Q: The target is a putative quinol monooxygenase from an unclassified Vibrio, possibly just one domain of it: MANLTILAKIEAKPGQSEFVKQEVLKLVTPSRQDEGCIEYRLQADNNNDGLFVMFEVWQSSEMLKKHMETEHFQAFVKNTEGKIEPLVVNEMTELA
The starting design is an 82-residue minibinder: SASVLSEEERRLMEELVEQLEDFLENAEEALRNGEKLSSVFSESDTVSQLIILEQLMVNFGDQEELRELFERAFEVFRAMEQ

Modelled complex:
């Protein structure tokens, strides 16, 4: 089966940019160690310091589901409660 | 206990909940009928619903009313691992 590619857009609410930045940074290393994680790369928008994009590639939807059950994912959710705009997640097809 | 949702946030939450609940009801019925979920739902359908679950967890994970929904969802997705 083909790998699962997703982009998660995380936008901090006003005044929360540095806090959210630290929370998404903390998520990177443990997520890269999750079973089936092929890519987990964080980008910051150069014109909006509260806007981050996580580029993720997973071996399967099962592996993404397991990632969502991990302690580090749950901590991210808890710590960012009320501090982010609604998360936007898109499944992508790799064209190149 | 939970954060107070704006009107727009509540509408988004309710829309996502409705979509996920519809999926879960169909999946749970298929399981009661002895069907393999991988035979009933495409990988694309599964990924779409998993993304909805992710958005609900991240955006609304502190809403107590969703706790049982999350538990149901993970049980269904676990059942898809055949």
């Amino acid at each position: 089966m083909a790998n699962l590619t997703i982009l998660a857009k995380i936008e901090a609410k006003p005044g929360q940019s540095e806090f959210v930045k630290q929370e998404v940074l903390k998520l990177v290393t443990p997520s890269r160690q999750d079973e089936g994680c092929i890519e987990y790369r964080l980008q910051a928008d150069n014109n909006n310091d509260g806007l981050f994009v996580m580029f993720e590639v997973w071996q399967s939807s099962e592996m993404l589901k397991k990632h969502m059950e991990t302690e580090h994912f749950q901590a991210f959710v808890k710590n960012t409660e009320g501090k982010i705009e609604p998360l936007v997640v898109n499944e992508m097809t790799e064209l190149a | 206990s939970a954060s107070v949702l704006s009107e727009e946030e509540r509408r988004l939450m309710e829309e996502l909940v409705e979509q996920l609940e519809d999926f879960l009801e169909n999946a749970e019925e298929a399981l009661r009928n002895g069907e393999k979920l991988s035979s009933v739902f495409s990988e694309s359908d599964t990924v779409s619903q998993l993304i909805i679950l992710e958005q609900l967890m991240v955006n609304f994970g502190d809403q107590e009313e969703l706790r049982e929904l999350f538990e149901r969802a993970f049980e269904v997705f676990r059942a898809m691992e055949q």
Where do they meet?

A: The binder's second helix lies across a hydrophobic patch of the target, with helical Leu64, Met68 and Phe73 on one side and Pro86, Leu87 and Val89 on the other. The binder's third helix faces the target's Glu62, Lys65 and Glu69. All structures and outcomes here are predictions, with no experimental measurements behind them.

Q: Each mutant is compared with its parent, the best design so far. How does D62R alter recognition of the target?

A: Predicted recognition worsens. The binder's loop residue Asp62 sits near the target's Glu81, a like charge, but arginine only rests against it, forming no salt bridge. The binder's Gln55 also moves its backbone hydrogen bond from the target's Val89 to Leu87. Neither change clearly explains the loss.

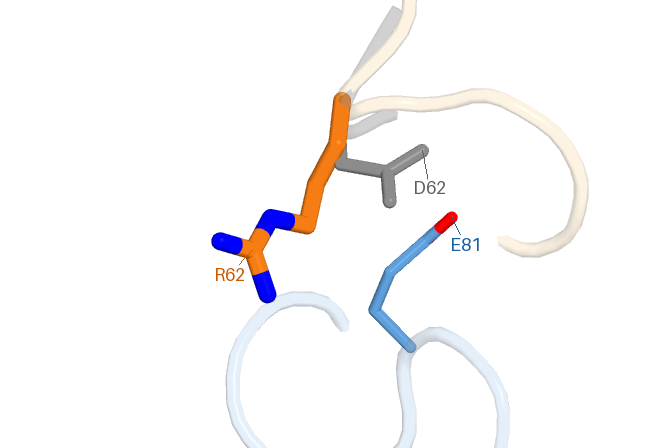
D62R beside the target's Glu81, with the old side chain gray, the new one orange and target residues blue. Dashes in these pictures mark polar contacts in a single prediction; the discussion ignores those that don't recur across predictions.

Q: Does E81K improve binding, or is it a liability?

A: It's a predicted liability. The binder's Glu81, in the third helix, lies near the target's Glu62 and forms a salt bridge with Lys65. Lysine pairs with Glu62 instead, which suggests that the Lys65 partnership is worth more.

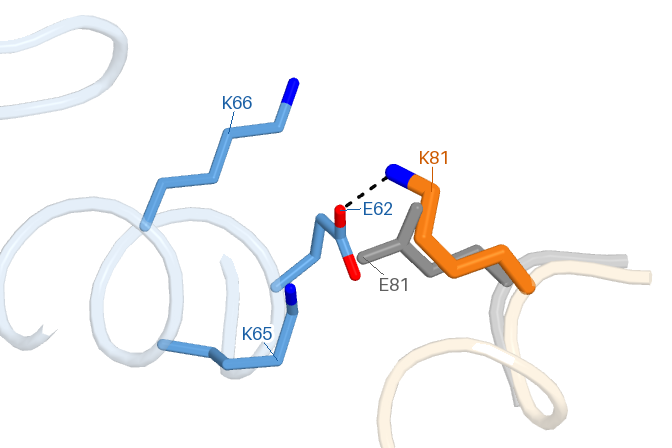
E81K with the target's Glu62, Lys65 and Lys66.

Q: With E81D, would the complex be more or less stable?

A: About equally stable, as modelled. The shorter acid keeps both the bridge to the target's Lys65 and the proximity to Glu62. The starting design remains the parent.

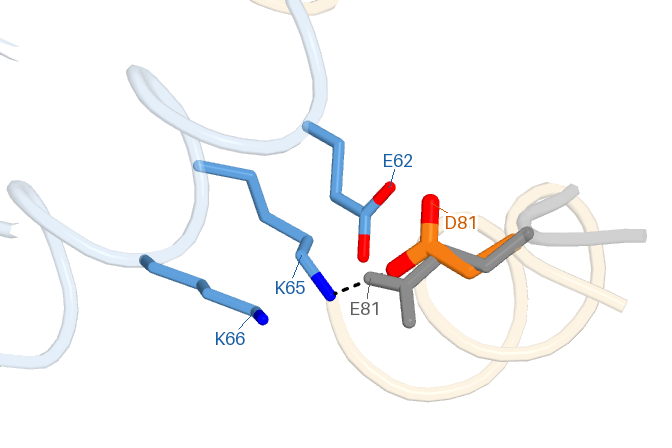
E81D with the target's Glu62, Lys65 and Lys66.

Q: Imagine a mutant with both E54M and E81D. How would its affinity compare?

A: Predicted affinity is higher. The binder's Glu54, midway along the second helix, puts a charge against the target's Met68 and Phe73, close to acidic Glu56. Methionine removes that repulsion and nestles among Leu64, Met68, Leu87 and Val89, although the binder's Gln55 loses its hydrogen bond. Since E81D alone is neutral, E54M probably supplies the gain. Both mutations carry forward.

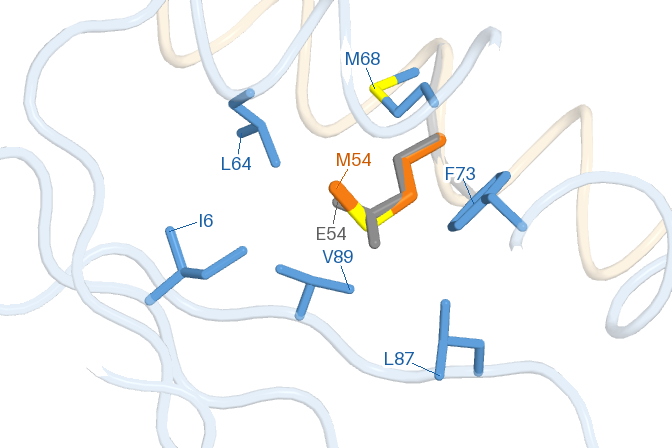
E54M among the target's Ile6, Leu64, Met68, Phe73, Leu87 and Val89.

Q: How would binding shift with R67K?

A: It probably wouldn't, by prediction. Neither side chain at this third-helix position makes lasting contact with the target, and the charge is conserved.

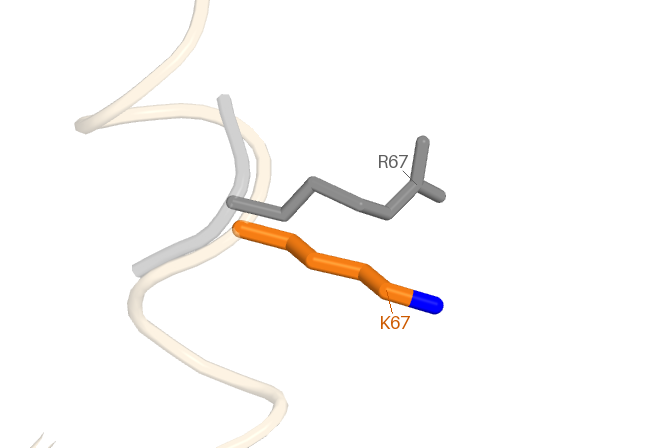
R67K, with no target residue near enough to draw.

Q: What does T46V do to recognition?

A: Modelled recognition is unchanged. Threonine and valine, similar in shape, both just graze the target's Ser61 from the second helix. The binder's Leu50 slips off the target's Leu64 and Met68 without evident cost.

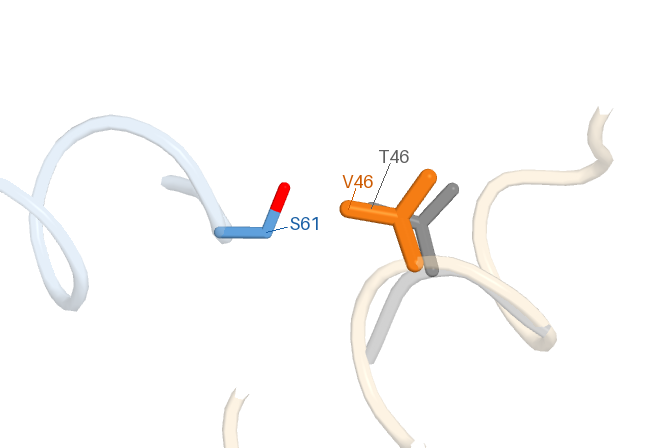
T46V near the target's Ser61.

Q: Is N59E a help or a liability?

A: A liability, in the prediction. The binder's Asn59, late in the second helix, touches the target's Pro86 and Leu87 and hydrogen-bonds to the Leu87 backbone. Glutamate retains only the Pro86 contact. It is longer and cannot donate a hydrogen bond, which may explain the loss.

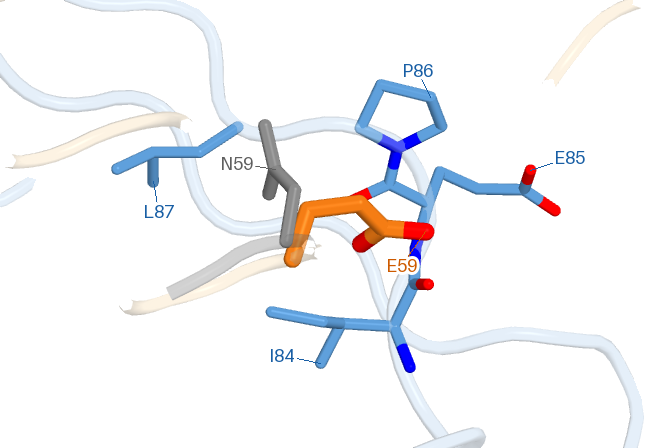
N59E beside the target's Ile84, Glu85, Pro86 and Leu87.

Q: Would L16Q make the complex more or less stable?

A: More stable, as computed. Neither leucine nor glutamine at this first-helix position holds a target contact, but the binder's Gln55 regains its hydrogen bond to the target's Val89 backbone. Any effect seems indirect, and the contacts don't show how it arises. This mutant becomes the parent.

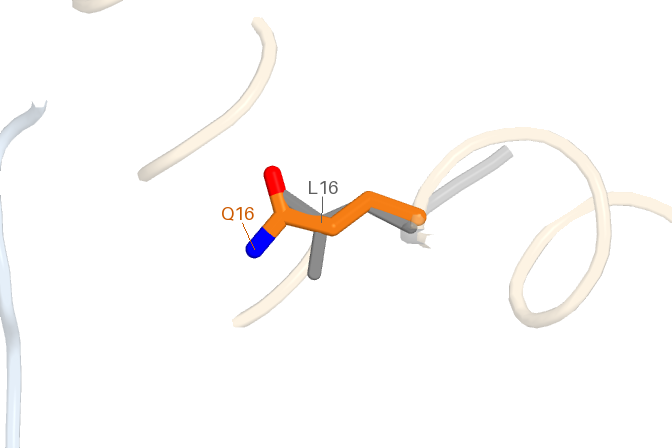
L16Q, with no target residue near enough to draw.

Q: Suppose the parent takes N59L and D81H. How does affinity compare?

A: It's predicted to be lower. Leucine touches the target's Pro86 but cannot hydrogen-bond to Leu87. Histidine still rests on the target's Glu62 but gives up the Lys65 salt bridge. The binder's Met54 also leaves the target's Val89. Either mutation could be responsible.

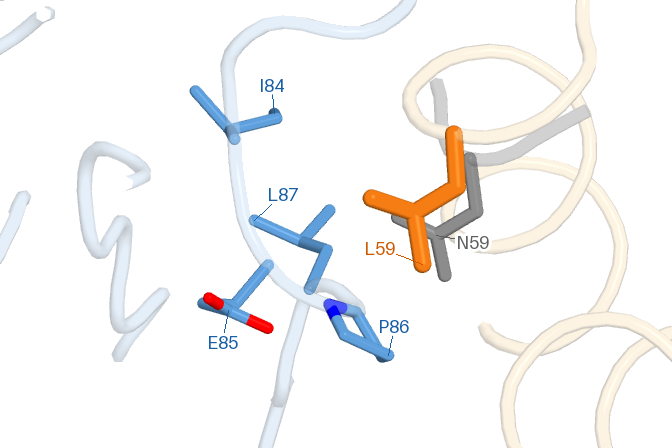
N59L beside the target's Ile84, Glu85, Pro86 and Leu87.

Q: Would S3R shift binding?

A: No shift is expected. Ser3, in the binder's N-terminal tail, has no stable target contact, and arginine merely brushes the target's Gly82.

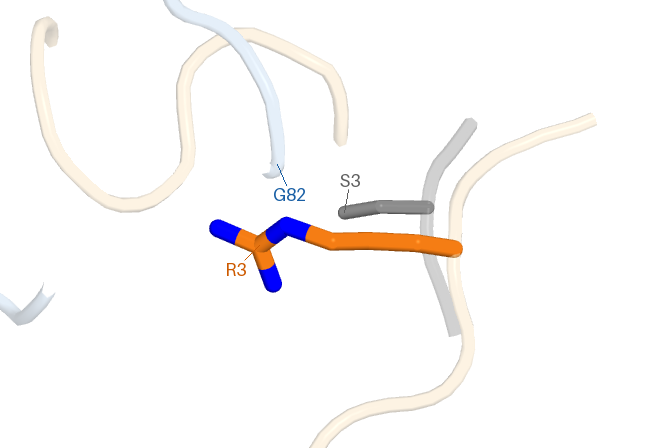
S3R near the target's Gly82.

Q: How do F74K and R78V together alter recognition?

A: Predicted recognition is unchanged. In the binder's third helix, Phe74 covers the target's Lys65, Met68 and Glu69, while Arg78 forms a salt bridge with Glu69. Both replacements lose those contacts, and the binder's Val58 picks up the target's Val77. The original pair looks dispensable, but the parent stays as it is.

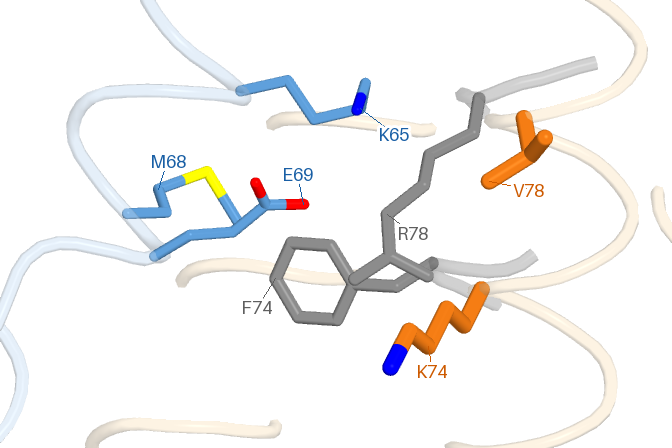
F74K and R78V opposite the target's Lys65, Met68 and Glu69.

Q: Does E43I improve binding or hurt it?

A: It's a large predicted liability. The binder's Glu43, early in the second helix, touches the target's Met1 and hydrogen-bonds to Ser61. Isoleucine cannot make that bond and instead meets the target's Glu91, with the binder in a different pose. The polar contact may help hold the helix in register.

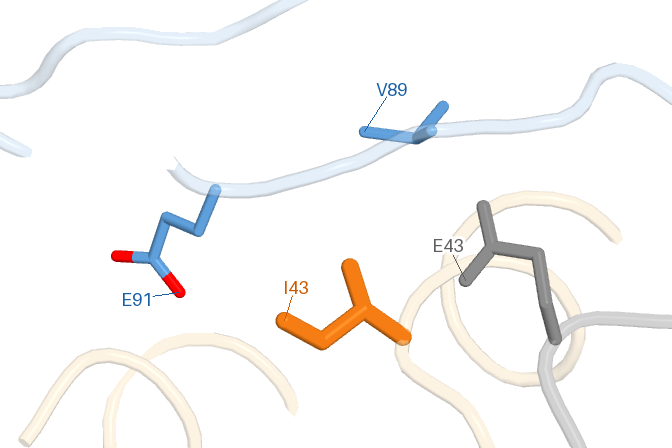
E43I with the target's Val89 and Glu91, the old binder overlaid on the new pose.

Q: Is the complex more or less stable with V58P?

A: Less stable, as modelled. The binder's Val58 fits against the target's Phe73 and Leu87. Proline keeps Leu87 but trades Phe73 for Phe76 and Val77, while the binder's Met54 gains the target's Ile6. Proline lacks a backbone NH, so it may distort the second helix.

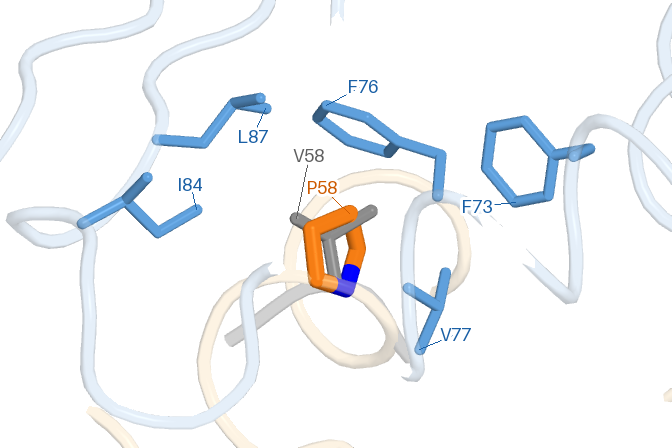
V58P among the target's Phe73, Phe76, Val77, Ile84 and Leu87.

Q: Imagine changing only D62A. What happens to affinity?

A: Predicted affinity is comparable. Alanine still touches the target's Glu81 and removes the like-charge pairing. Since arginine doesn't help either, that repulsion seems to cost little.

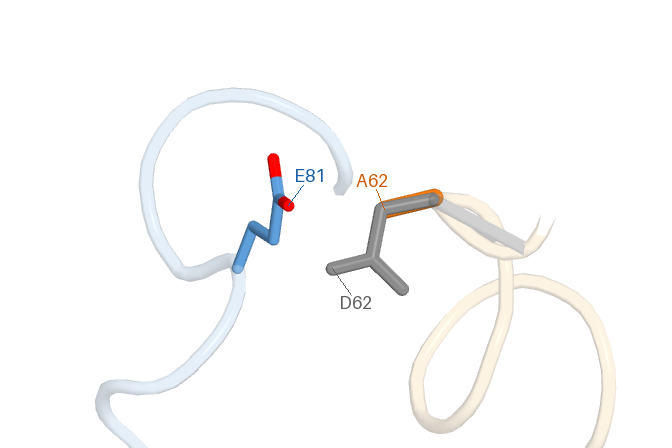
D62A beside the target's Glu81.

Q: How would binding shift with I51E and Q55K?

A: It's expected to weaken greatly. In the second helix, Ile51 lies on the target's Val89 and Glu91, and glutamate there brings like charges together. Lysine loses Gln55's hydrogen bond to the Val89 backbone and hardly reaches the target. The binder's Leu50, Met54 and Val58 also shed hydrophobic contacts, though its Glu43 gains a bond to the target's Ser61 backbone. The two mutations' shares can't be separated.

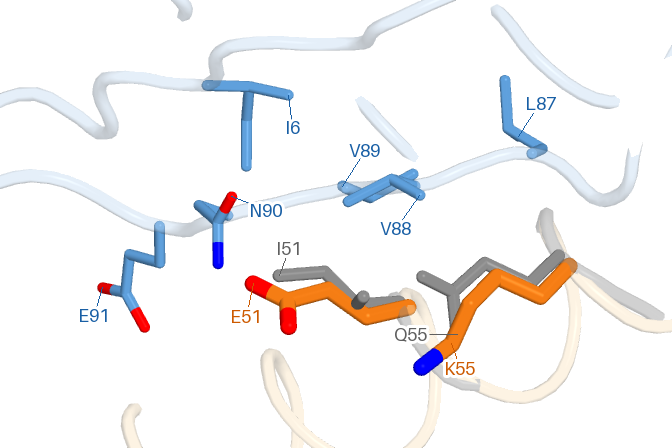
I51E and Q55K with the target's Ile6 and Leu87 through Glu91.

Q: How does N59S affect recognition?

A: Predicted recognition improves. Serine packs less against the target's Leu87 than asparagine does, but keeps the backbone hydrogen bond that glutamate and leucine lose, along with the Pro86 contact. The binder's Glu9 and Phe60 now reach the target's Pro86, and its Met54 exchanges the target's Leu64 for Ile6. A smaller side chain may let the surfaces settle closer. This is the new parent.

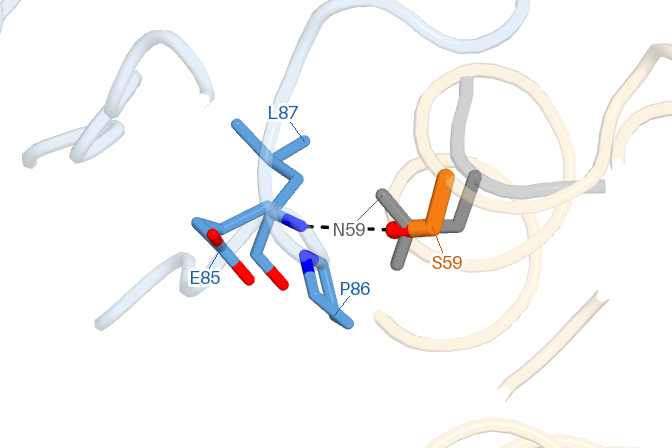
N59S beside the target's Glu85, Pro86 and Leu87.

Q: Are F74L and R78Y an improvement or a liability?

A: Neither; the prediction is neutral. Leucine only skims the target's Lys65 and Glu69, and tyrosine skims Lys65. Binder positions 78 and 81 both lose their salt bridges, while its Met54 regains the target's Leu64. Again the third helix tolerates lost contacts, so the Lys65 bridge alone may not explain the E81K result.

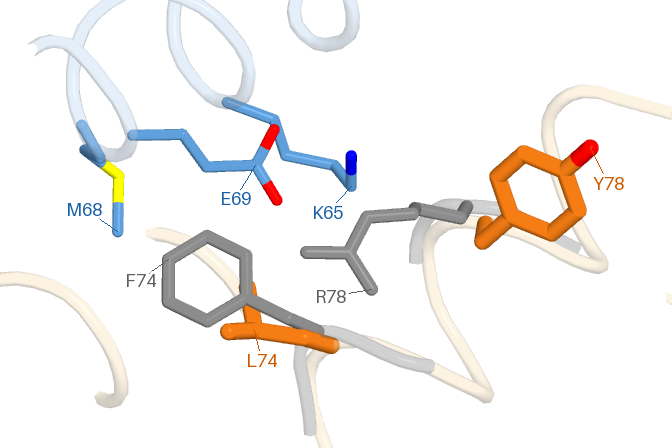
F74L and R78Y opposite the target's Lys65, Met68 and Glu69.

Q: Would V58F leave the complex more or less stable?

A: Much less stable, as computed. The ring keeps valine's contacts with the target's Phe73 and Leu87 and adds Phe76, Val77 and Ile84. The binder's Met54 gains packing too, but its Leu50 comes off the target's Leu64 and Met68. The bulk may disturb how the helix sits, though that is uncertain, since T46V loses the same contacts harmlessly.

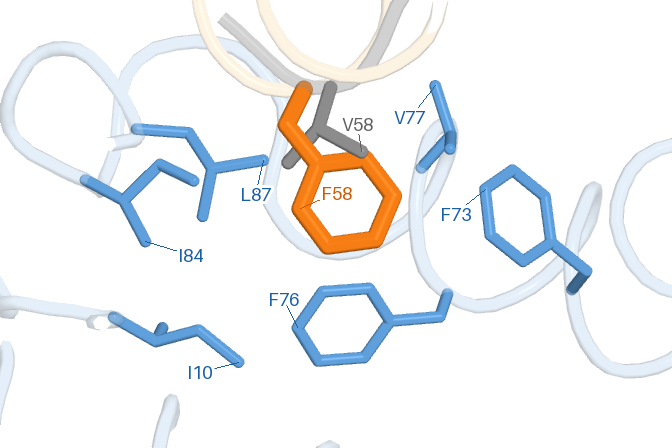
V58F among the target's Ile10, Phe73, Phe76, Val77, Ile84 and Leu87.

Q: Which design is best overall?

A: The one carrying L16Q, E54M, N59S and E81D, predicted to be far better than the start, with a confidently modelled interface: SASVLSEEERRLMEEQVEQLEDFLENAEEALRNGEKLSSVFSESDTVSQLIILMQLMVSFGDQEELRELFERAFEVFRAMDQ

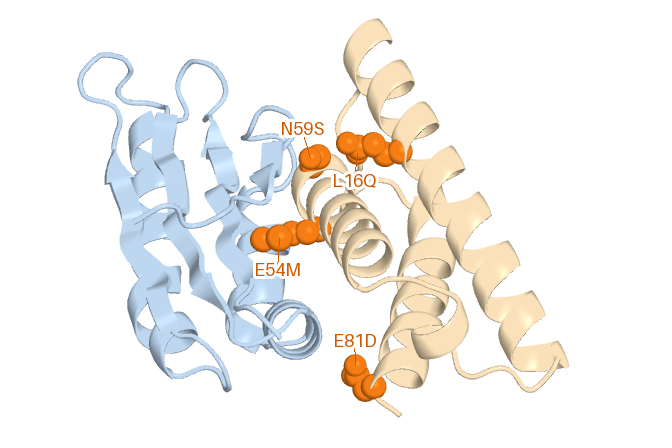
The final complex, with the target pale blue, the binder pale orange and the changed side chains as orange spheres.

Q: What does this target want from a binder?

A: The predictions favor an interface carried by the binder's second helix. They prefer methionine to an acid at 54, facing the target's hydrophobic patch, and compact valine at 58, with Leu50, Ile51 and Met57 packing alongside. Polar anchors complete the fit: Glu43 to the target's Ser61, Gln55 to the Val89 backbone, and a small hydrogen-bonding residue at 59, best serine, to the Leu87 backbone.

Away from that helix, they favor glutamine over leucine at binder position 16, accept either acid at 81, and tolerate changes at 3, 67, 74 and 78. They disfavor isoleucine at 43, proline or phenylalanine at 58, glutamate at 59, the I51E and Q55K pair, and the charge reversals D62R and E81K.